Side-chain swaps in an antibody Fv modelled against a bacterial dihydroneopterin aldolase/epimerase domain-containing protein

Target sequence: MRILIEDLTFETILGILPHERTTPQRIRIDCAINYVYSDEQFINYADVASEIVRIMNDARFELIETALNVLASALKERFPLIDGLDLSIRKPDILPYCTVGVQQNFSF

Starting Fv sequence: VH: EVQLVESGGGLVQPGGSLRLSCAASGFTGDYILDHWVRQAPGKGLEWVAAINHETGTTYYADSVKGRFTISADTSKNTAYLQMNSLRAEDTAVYYCSRDSIVRPEAVWGQGTLVTVSS VL: DIQMTQSPSSLSASVGDRVTITCRASQDISIYLAWYQQKPGKAPKLLIYSTDKLESGVPSRFSGSRSGTDFTLTISSLQPEDFATYYCQQDWRQQRTFGQGTKVEIK

The predicted pose of the binder on its target:
Amino acid sequence: MRILIEDLTFETILGILPHERTTPQRIRIDCAINYVYSDEQFINYADVASEIVRIMNDARFELIETALNVLASALKERFPLIDGLDLSIRKPDILPYCTVGVQQNFSF
Amino acid sequence: EVQLVESGGGLVQPGGSLRLSCAASGFTGDYILDHWVRQAPGKGLEWVAAINHETGTTYYADSVKGRFTISADTSKNTAYLQMNSLRAEDTAVYYCSRDSIVRPEAVWGQGTLVTVSS
Amino acid sequence: DIQMTQSPSSLSASVGDRVTITCRASQDISIYLAWYQQKPGKAPKLLIYSTDKLESGVPSRFSGSRSGTDFTLTISSLQPEDFATYYCQQDWRQQRTFGQGTKVEIK
Repeated sequence: MRILIEDLTFETILGILPHERTTPQRIRIDCAINYVYSDEQFINYADVASEIVRIMNDARFELIETALNVLASALKERFPLIDGLDLSIRKPDILPYCTVGVQQNFSF
Repeated sequence: EVQLVESGGGLVQPGGSLRLSCAASGFTGDYILDHWVRQAPGKGLEWVAAINHETGTTYYADSVKGRFTISADTSKNTAYLQMNSLRAEDTAVYYCSRDSIVRPEAVWGQGTLVTVSS
Repeated sequence: DIQMTQSPSSLSASVGDRVTITCRASQDISIYLAWYQQKPGKAPKLLIYSTDKLESGVPSRFSGSRSGTDFTLTISSLQPEDFATYYCQQDWRQQRTFGQGTKVEIK
């Protein structure tokens, strides 16, 4: 079974530039979750989204790559049923004509 | 496993200063958060301050902002609470507590008593 | 700061009673609420984290639930060792604020 969280958008501290360390910027996160579904056990996608937002806001990451690795570890810990994750973080406002970001796949 | 030991409590006069230490043993992990929580005699728990070891970011309750400073020495796996301009209402048992962004299950120390009295 | 309003401030109950304690957050905190038990002269003991997840070694008579910003700790059948003060704590923000506490006294 595969959960899709698309266009999770919010402002947070992310990046290495001096203004990025103090001024929130808009980011977009896409998350796809592979897991084994059963009638007795499931993953609440609203709880996954809340966890992503909490971690991004608390950690104030410098590198997107670090954020992806920490998110994957935290999501697997909080939601043990996860078998795989596709995560991407984009900075839509950093370049005038495109959105840039980093994506990673995780297997457990 | 993580174990926390507070030290540095004692008797101090109003206006005085005291420094508390929280020494941790065990796994440190990424994005560790250390907290100070206090409990005045016969009263409830009051969160006081927190520090993220990775980012150095600090947080304070309004009741202590400007008087207390939390810091950490990650190489010694230790957090500190510098308490200045102490008042009688700061009299409490001070606990340290540790969690992380990844692991929410907080570990607690046994507490150290601070008494602010003439 | 997020305020946690806990009620009642105290209660008396008999062994075997079902006890409910409530905690309301001043804003949305999602599932990030913990319940602690504290006995006189002891450090607080974590019972429940993330609204409804029991800490290792905690008896199954303890349970937690949520409705919006209202959270409930339930003890399904009160035991003599359950007399204590109970606190809720939010961990949505790094300012880990507590409720005022509920003292549970055994008749």

The site on this dihydroneopterin aldolase/epimerase domain-containing protein is mostly helical, spanning target Asp47 to Ala59 and Thr66 to Arg78, with Arg60, Phe61 and Glu62 in the loop between. It mixes charged side chains with nonpolar ones such as target Ile55, Ala59, Phe61 and Val70. Residues are numbered sequentially along each chain, not by an antibody convention. None of these antibodies has been made or assayed, and all structures and binding effects are predictions. Each candidate is compared with the baseline, the best design up to that point.

The first candidate combines heavy-chain Val102Lys with light-chain Ser30Lys and Gln94Asp. In the starting design, the valine rests on target Ala74, the serine hydrogen-bonds to target Ser50, and the glutamine to target Asp58. The result is a poorer predicted binder. It cannot be placed reliably on the target, so its contacts are unknown, though an aspartate facing target Asp58 could be repelled.

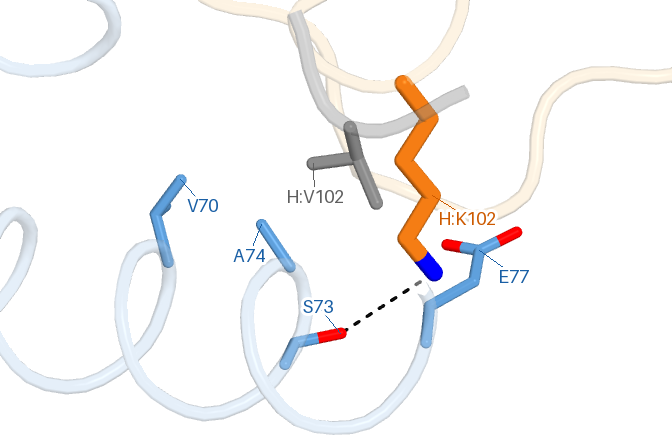
Heavy-chain Val102Lys, with the old side chain gray, the new one orange, and target Val70, Ser73, Ala74 and Glu77 blue. In every panel, a dashed line is a polar contact in that particular model; the text follows the consensus of the predictions, so the two can differ.

Heavy-chain Pro104Gly comes next, with light-chain Ser30Tyr and Asp91Gly. The proline lies against target Arg78, the serine bonds to target Ser50, and the aspartate grazes target Arg54. Together the swaps are predicted to be harmful. No dependable binding geometry emerges; the glycines may make their loops too flexible.

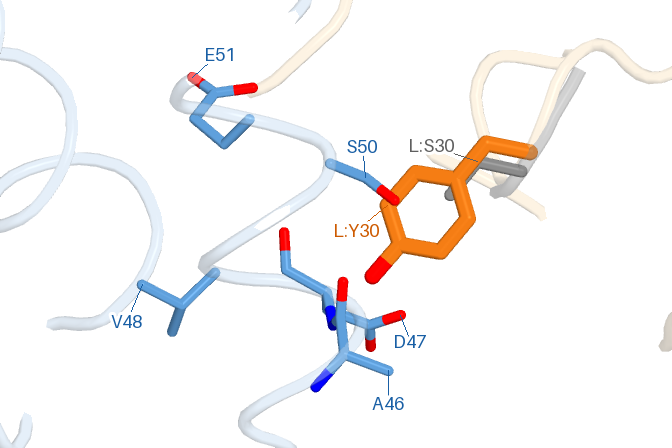
Light-chain Ser30Tyr, overlaid on the baseline pose near target Asp47, Ser50 and Glu51.

Another candidate carries heavy-chain Gly29Tyr, Asn52Asp and Thr55Asn. The glycine has no lasting target contact, while the asparagine and threonine just reach target Asp58 and Ala59, respectively. This is a better predicted binder and becomes the baseline. Of the new residues, only heavy-chain Asn55 reaches the target, brushing Arg60. Elsewhere, heavy-chain Val102 meets target Val70 and light-chain Asp91 forms a salt bridge with target Arg78, while some packing on target Asp58 disappears. The benefit may be indirect and cannot be assigned to one swap.

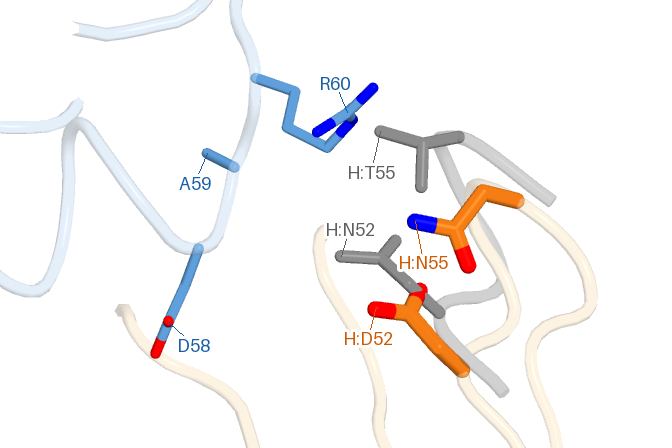
Heavy-chain Thr55Asn and Asn52Asp beside target Asp58, Ala59 and Arg60.

Heavy-chain Tyr31Trp and Ile101Asp are then joined with light-chain Ser30Arg. The tyrosine covers target Ala59, Phe61 and Val70, the isoleucine also contacts Ala59, and the serine now only skims target Asp47 and Ser50. The prediction is for a far poorer binder, with no trustworthy pose. A carboxylate may be costly to bury on this nonpolar patch, and tryptophan may be too bulky there.

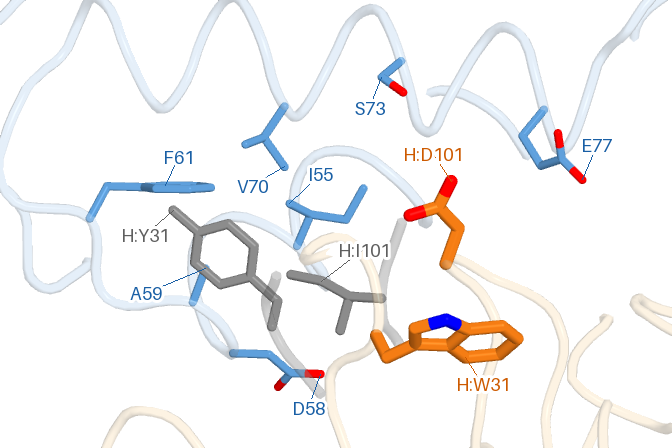
Heavy-chain Ile101Asp and Tyr31Trp, overlaid on the baseline pose near target Ile55, Ala59, Phe61 and Val70.

The next swaps are heavy-chain Tyr31Glu and Glu105Gln and light-chain Ile31Lys. The tyrosine occupies the same patch, the glutamate sits near the like charge of target Glu77, and the isoleucine leans on target Asp47 and Phe79. This set is predicted to be very harmful, and its placement is uncertain. Any relief of repulsion is plausibly outweighed by putting charges where an aromatic ring and an aliphatic side chain supplied packing.

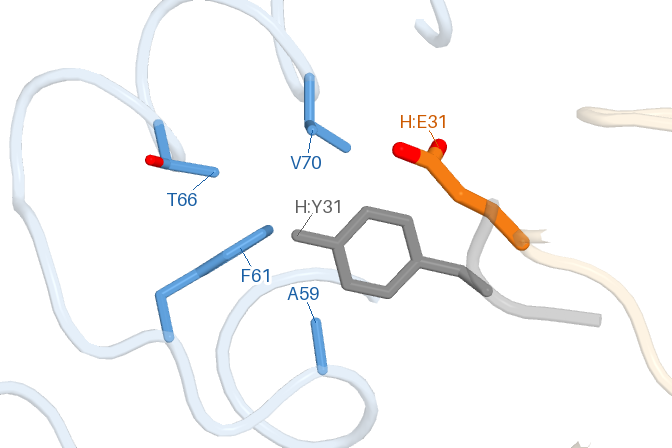
Heavy-chain Tyr31Glu, superimposed on the baseline pose with target Ala59, Phe61, Thr66 and Val70.

Heavy-chain Ile101Val, made alone, trims one carbon from a side chain touching target Ala59. The candidate is a poorer predicted binder. No reliable model shows the new contacts, but this baseline may depend on the longer reach of isoleucine.

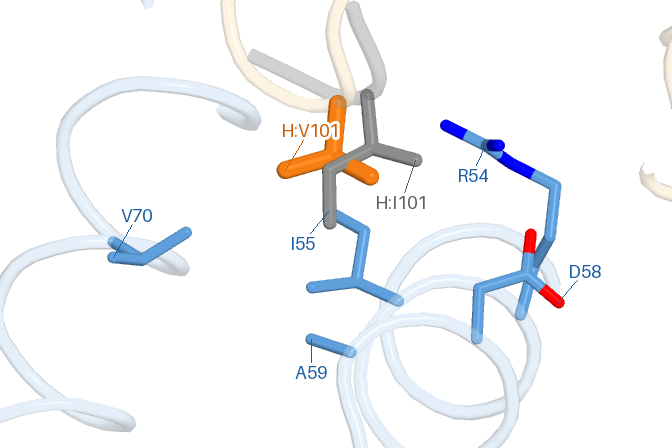
Heavy-chain Ile101Val among target Arg54, Ile55, Asp58, Ala59 and Val70.

Light-chain Ile31Lys is also tried singly, replacing the side chain that lies against target Asp47 and Phe79. It is predicted to be strongly harmful, and the complex has no well-defined arrangement. Lysine could in principle pair with target Asp47, but in these surroundings that prospect apparently fails to make up for the isoleucine's packing.

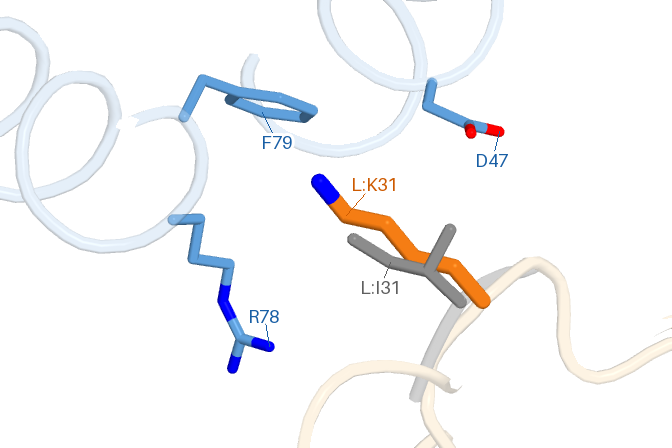
Light-chain Ile31Lys, overlaid on the baseline pose near target Asp47, Arg78 and Phe79.

Heavy-chain Ile101Leu and Pro104Ala accompany light-chain Tyr32Phe in the following candidate. The isoleucine contacts target Ala59 and the proline target Glu77 and Arg78; the tyrosine hydrogen-bonds to target Glu51 and nestles against Arg54 and Arg78. A far poorer predicted binder results, without a credible pose. Phenylalanine lacks the hydroxyl for that hydrogen bond, a plausible cost, though altered branching and a looser heavy-chain loop could also contribute.

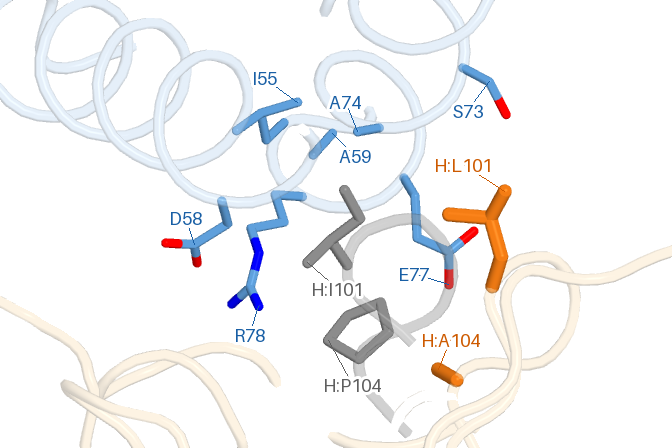
Heavy-chain Ile101Leu and Pro104Ala, superimposed on the baseline pose with target Ile55, Ala59, Glu77 and Arg78.

Light-chain Gln94Tyr changes a residue that, in this baseline, only grazes target Asp58. The swap is predicted to be harmless but brings no advantage, and it is not kept. Tyrosine touches target Asp58 just as lightly. Light-chain Arg93 gains a salt bridge to that aspartate while light-chain Asp91 loses its bridge to target Arg78, among other shifts that may roughly cancel.

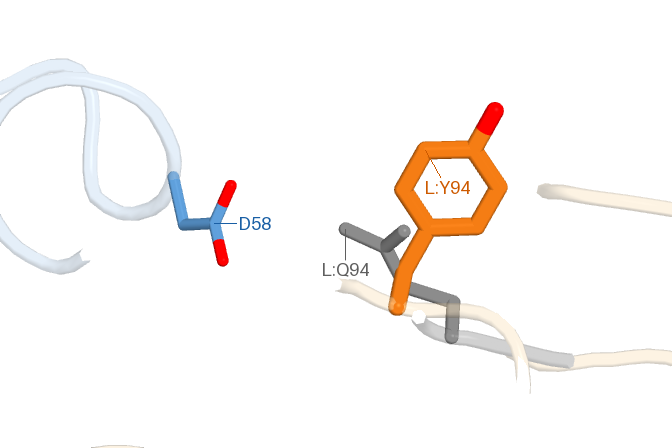
Light-chain Gln94Tyr beside target Asp58.

Heavy-chain Asp52Val and Val102Ile are next combined with light-chain Gln94Met. The aspartate has no steady partner, the valine rests on target Val70, and the glutamine brushes target Asp58. This candidate is a far better predicted binder, and all three swaps are carried forward. Heavy-chain Ile102 spreads across target Ser73, Ala74 and Glu77, and heavy-chain Val52 lightly meets target Asp58 and Ala59. Light-chain Met94 packs against target Asp58 and makes a backbone hydrogen bond to it. Heavy-chain Asn55 now bonds to the backbone of target Ala59 and Arg60, and heavy-chain Tyr31 extends to target Thr66, although some packing on target Asp47 and Arg78 is lost. Removing a negative charge near target Asp58 and enlarging the nonpolar surface may both help.

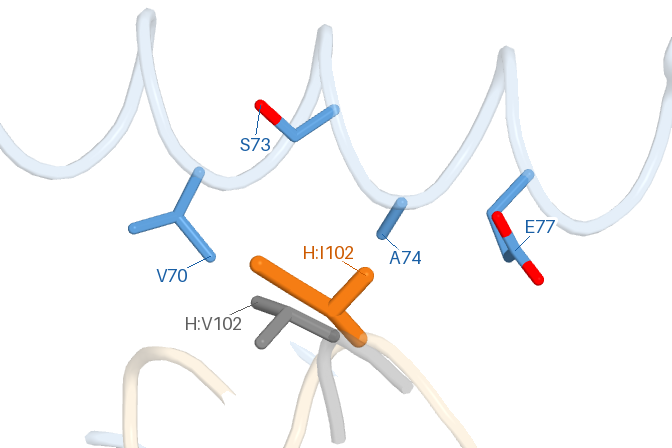
Heavy-chain Val102Ile with target Val70, Ser73, Ala74 and Glu77.

The following candidate has heavy-chain Ile102Val and Arg103Lys with light-chain Met94Leu. The isoleucine and methionine hold the contacts just described, and the arginine both lies along target Glu77 and pairs with its charge. The combination is predicted to be harmful. Valine retains only target Ser73, lysine keeps the salt bridge without the packing, and leucine touches target Asp58 without the backbone hydrogen bond. Matching charge or nonpolar character seems insufficient when the fit loosens.

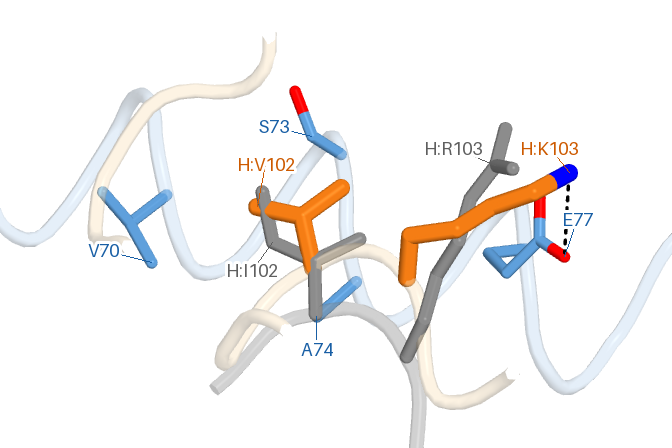
Heavy-chain Ile102Val and Arg103Lys facing target Val70, Ser73, Ala74 and Glu77.

Light-chain Ser30Phe, Ile31Lys and Asp91Glu are made together. The serine hydrogen-bonds to target Ser50, the isoleucine now only skims target Asp47 and Arg78, and the aspartate grazes target Arg54. The swaps are predicted to be helpful and define a new baseline. Phenylalanine lies on target Ser50, lysine forms a salt bridge with target Asp47, and glutamate makes a backbone hydrogen bond to target Arg54. Heavy-chain Ile102 gives up target Ala74 and Glu77, and light-chain Met94 loses its hydrogen bond. The same lysine was very unfavorable in the earlier baseline; here it may be accommodated because the isoleucine has little packing left to lose, or because its neighbors change too.

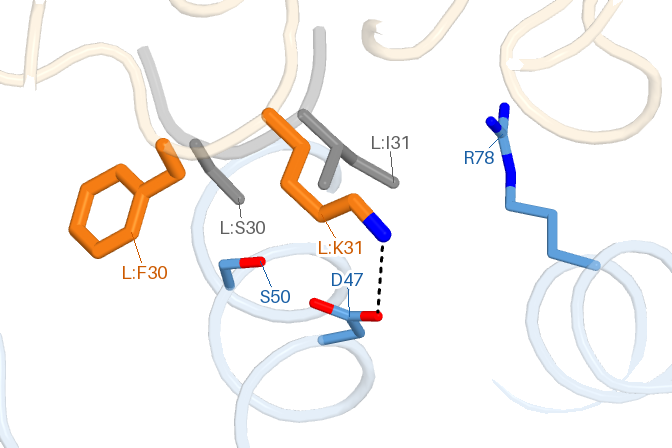
Light-chain Ile31Lys and Ser30Phe near target Asp47, Ser50 and Arg78.

Heavy-chain Tyr31Ser and Asn55Asp then come with light-chain Arg93Ser. The tyrosine covers target Ala59, Phe61, Thr66 and Val70, the asparagine bonds to the backbone of target Ala59 and Arg60, and the arginine just reaches target Asn57 and Asp58. This candidate is a poorer predicted binder. The aspartate gains salt bridges to target Arg21 and Arg60, but neither serine holds a contact. The pose shifts, and heavy-chain Tyr59 loses its bonds to the target backbone. The new charge pairs apparently cannot repay the lost aromatic packing and hydrogen bonds.

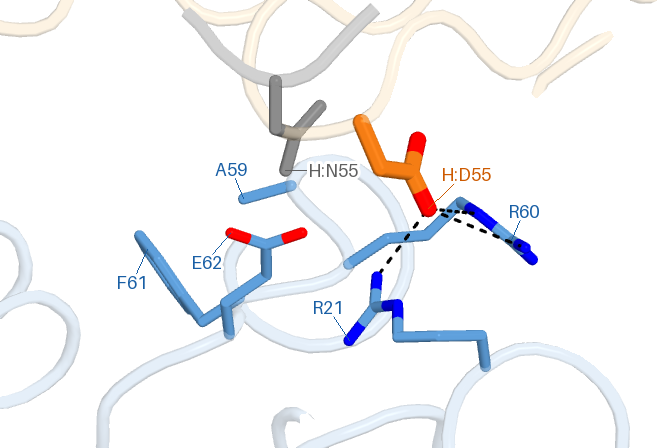
Heavy-chain Asn55Asp with target Arg21, Ala59, Arg60, Phe61 and Glu62.

Heavy-chain Ile101Val returns, now with heavy-chain Ala106Pro and light-chain Arg93Ile. The original isoleucine contacts target Ile55 and Ala59 and has a backbone hydrogen bond to target Arg78; the alanine has no steady contact, and the arginine brushes target Asn57 and Asp58. Predicted binding is about unchanged, so the baseline stays. Valine keeps target Ile55, proline remains unengaged, and light-chain Ile93 grazes target Asp58. The remodelled interface or the companion swaps may cushion a shortening that was unfavorable alone.

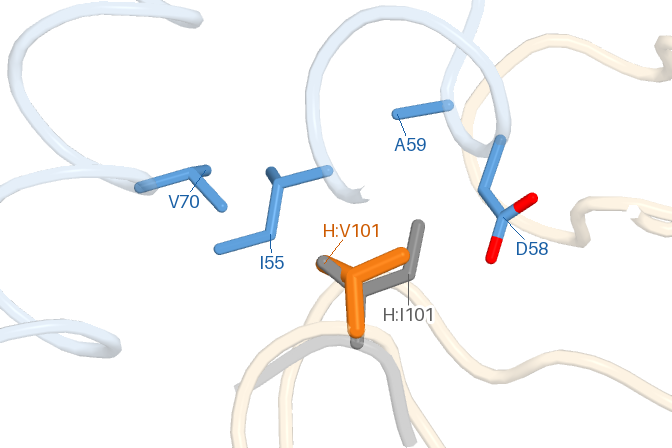
Heavy-chain Ile101Val beside target Ile55, Asp58, Ala59 and Val70.

Another candidate joins heavy-chain Tyr31Trp and Ile102Glu to light-chain Arg96Asn. The tyrosine sits on its nonpolar patch, the isoleucine touches target Val70 and Ser73, and the arginine pairs with target Asp58 while lying near the like charge of target Arg54. It is a much poorer predicted binder, and its orientation is unresolved. An oversized ring, a carboxylate near target Val70 and Glu77, and the removal of a salt bridge are all possible causes.

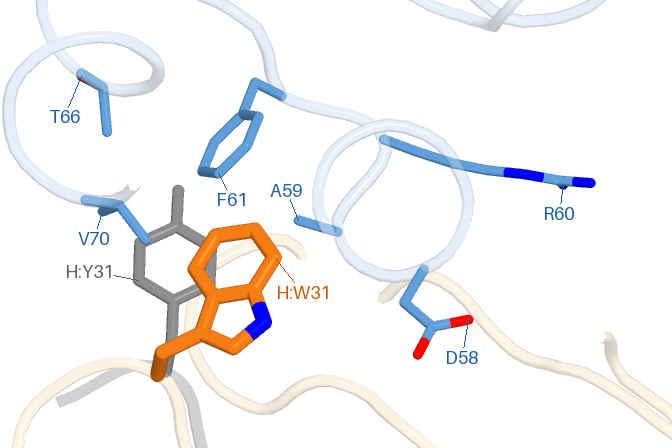
Heavy-chain Tyr31Trp, overlaid on the baseline pose near target Ala59, Phe61, Thr66 and Val70.

Light-chain Gln95Pro alters a loop residue with no persistent target contact. The swap is predicted to be helpful and enters the baseline. Proline also stays off the target, and light-chain Met94 loses its packing on target Asp58, so the contacts do not explain the gain. Proline restricts the backbone and may favor the loop's bound shape.

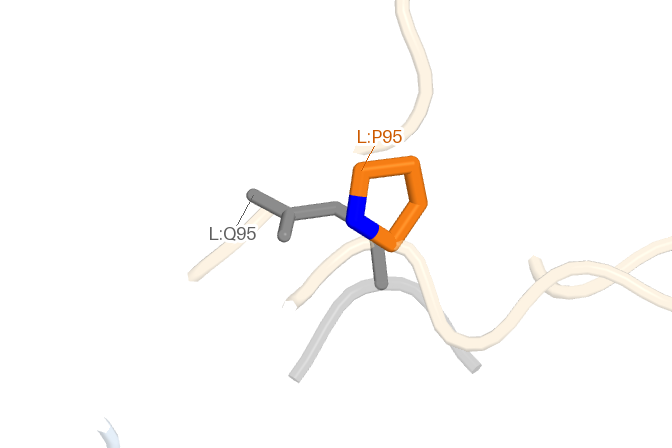
Light-chain Gln95Pro, with no target residue near enough to be drawn.

Heavy-chain Ile101Val and Arg103Lys are combined with light-chain Tyr32Ala. The isoleucine lies against target Ile55, Asp58 and Ala59, and the arginine pairs with target Glu77. The tyrosine hydrogen-bonds to target Ser50 and Glu51 and rests against both and Arg54. These swaps are predicted to be severely harmful, leaving no dependable pose. Losing the tyrosine's ring and hydroxyl is a likely cause, since the other swaps each appear in candidates with milder outcomes, but it is not tested alone.

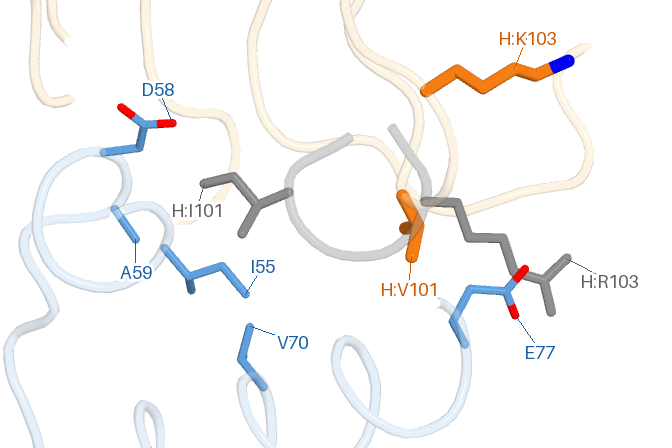
Heavy-chain Ile101Val and Arg103Lys, superimposed on the baseline pose with target Ile55, Asp58, Ala59 and Glu77.

The best design overall is the baseline established by light-chain Gln95Pro. It is a far better predicted binder than the starting Fv, and its interface is modelled with confidence. Relative to the start, it carries heavy-chain Gly29Tyr, Asn52Val, Thr55Asn and Val102Ile, and light-chain Ser30Phe, Ile31Lys, Asp91Glu, Gln94Met and Gln95Pro.

Final Fv sequence: VH: EVQLVESGGGLVQPGGSLRLSCAASGFTYDYILDHWVRQAPGKGLEWVAAIVHENGTTYYADSVKGRFTISADTSKNTAYLQMNSLRAEDTAVYYCSRDSIIRPEAVWGQGTLVTVSS VL: DIQMTQSPSSLSASVGDRVTITCRASQDIFKYLAWYQQKPGKAPKLLIYSTDKLESGVPSRFSGSRSGTDFTLTISSLQPEDFATYYCQQEWRMPRTFGQGTKVEIK

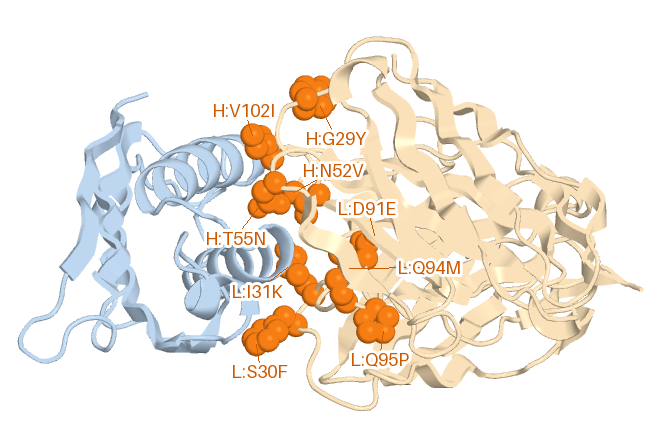
The whole final complex, with the target pale blue, the binder pale orange, and side chains that differ from the start as orange spheres.

The predictions favor a binder that covers the target's nonpolar patch with closely fitted side chains: heavy-chain Tyr31 over target Ala59, Phe61, Thr66 and Val70, heavy-chain Ile101 against target Ile55 and Ala59, and heavy-chain Ile102 against target Val70 and Ser73. Light-chain Tyr32 supplies a ring and hydrogen bonds at target Ser50 and Glu51, flanked by the aromatic light-chain Phe30 and Trp92. Heavy-chain Asn55 and Tyr59 offer neutral hydrogen-bonding groups to the target backbone from Asn57 to Arg60. Around these, heavy-chain Arg103 pairs with target Glu77, light-chain Arg96 with target Asp58, and light-chain Lys31 with target Asp47, though that lysine is favored only in the later design, alongside light-chain Phe30 and Glu91. Away from the contact surface, proline is preferred at light-chain position 95.

The predictions disfavor candidates that replace heavy-chain Tyr31 or light-chain Tyr32, put acids at heavy-chain positions 101 or 102, or exchange heavy-chain Arg103 or Pro104, although this evidence comes from combined swaps. In these models, a new charge pair is most promising where it costs little existing packing.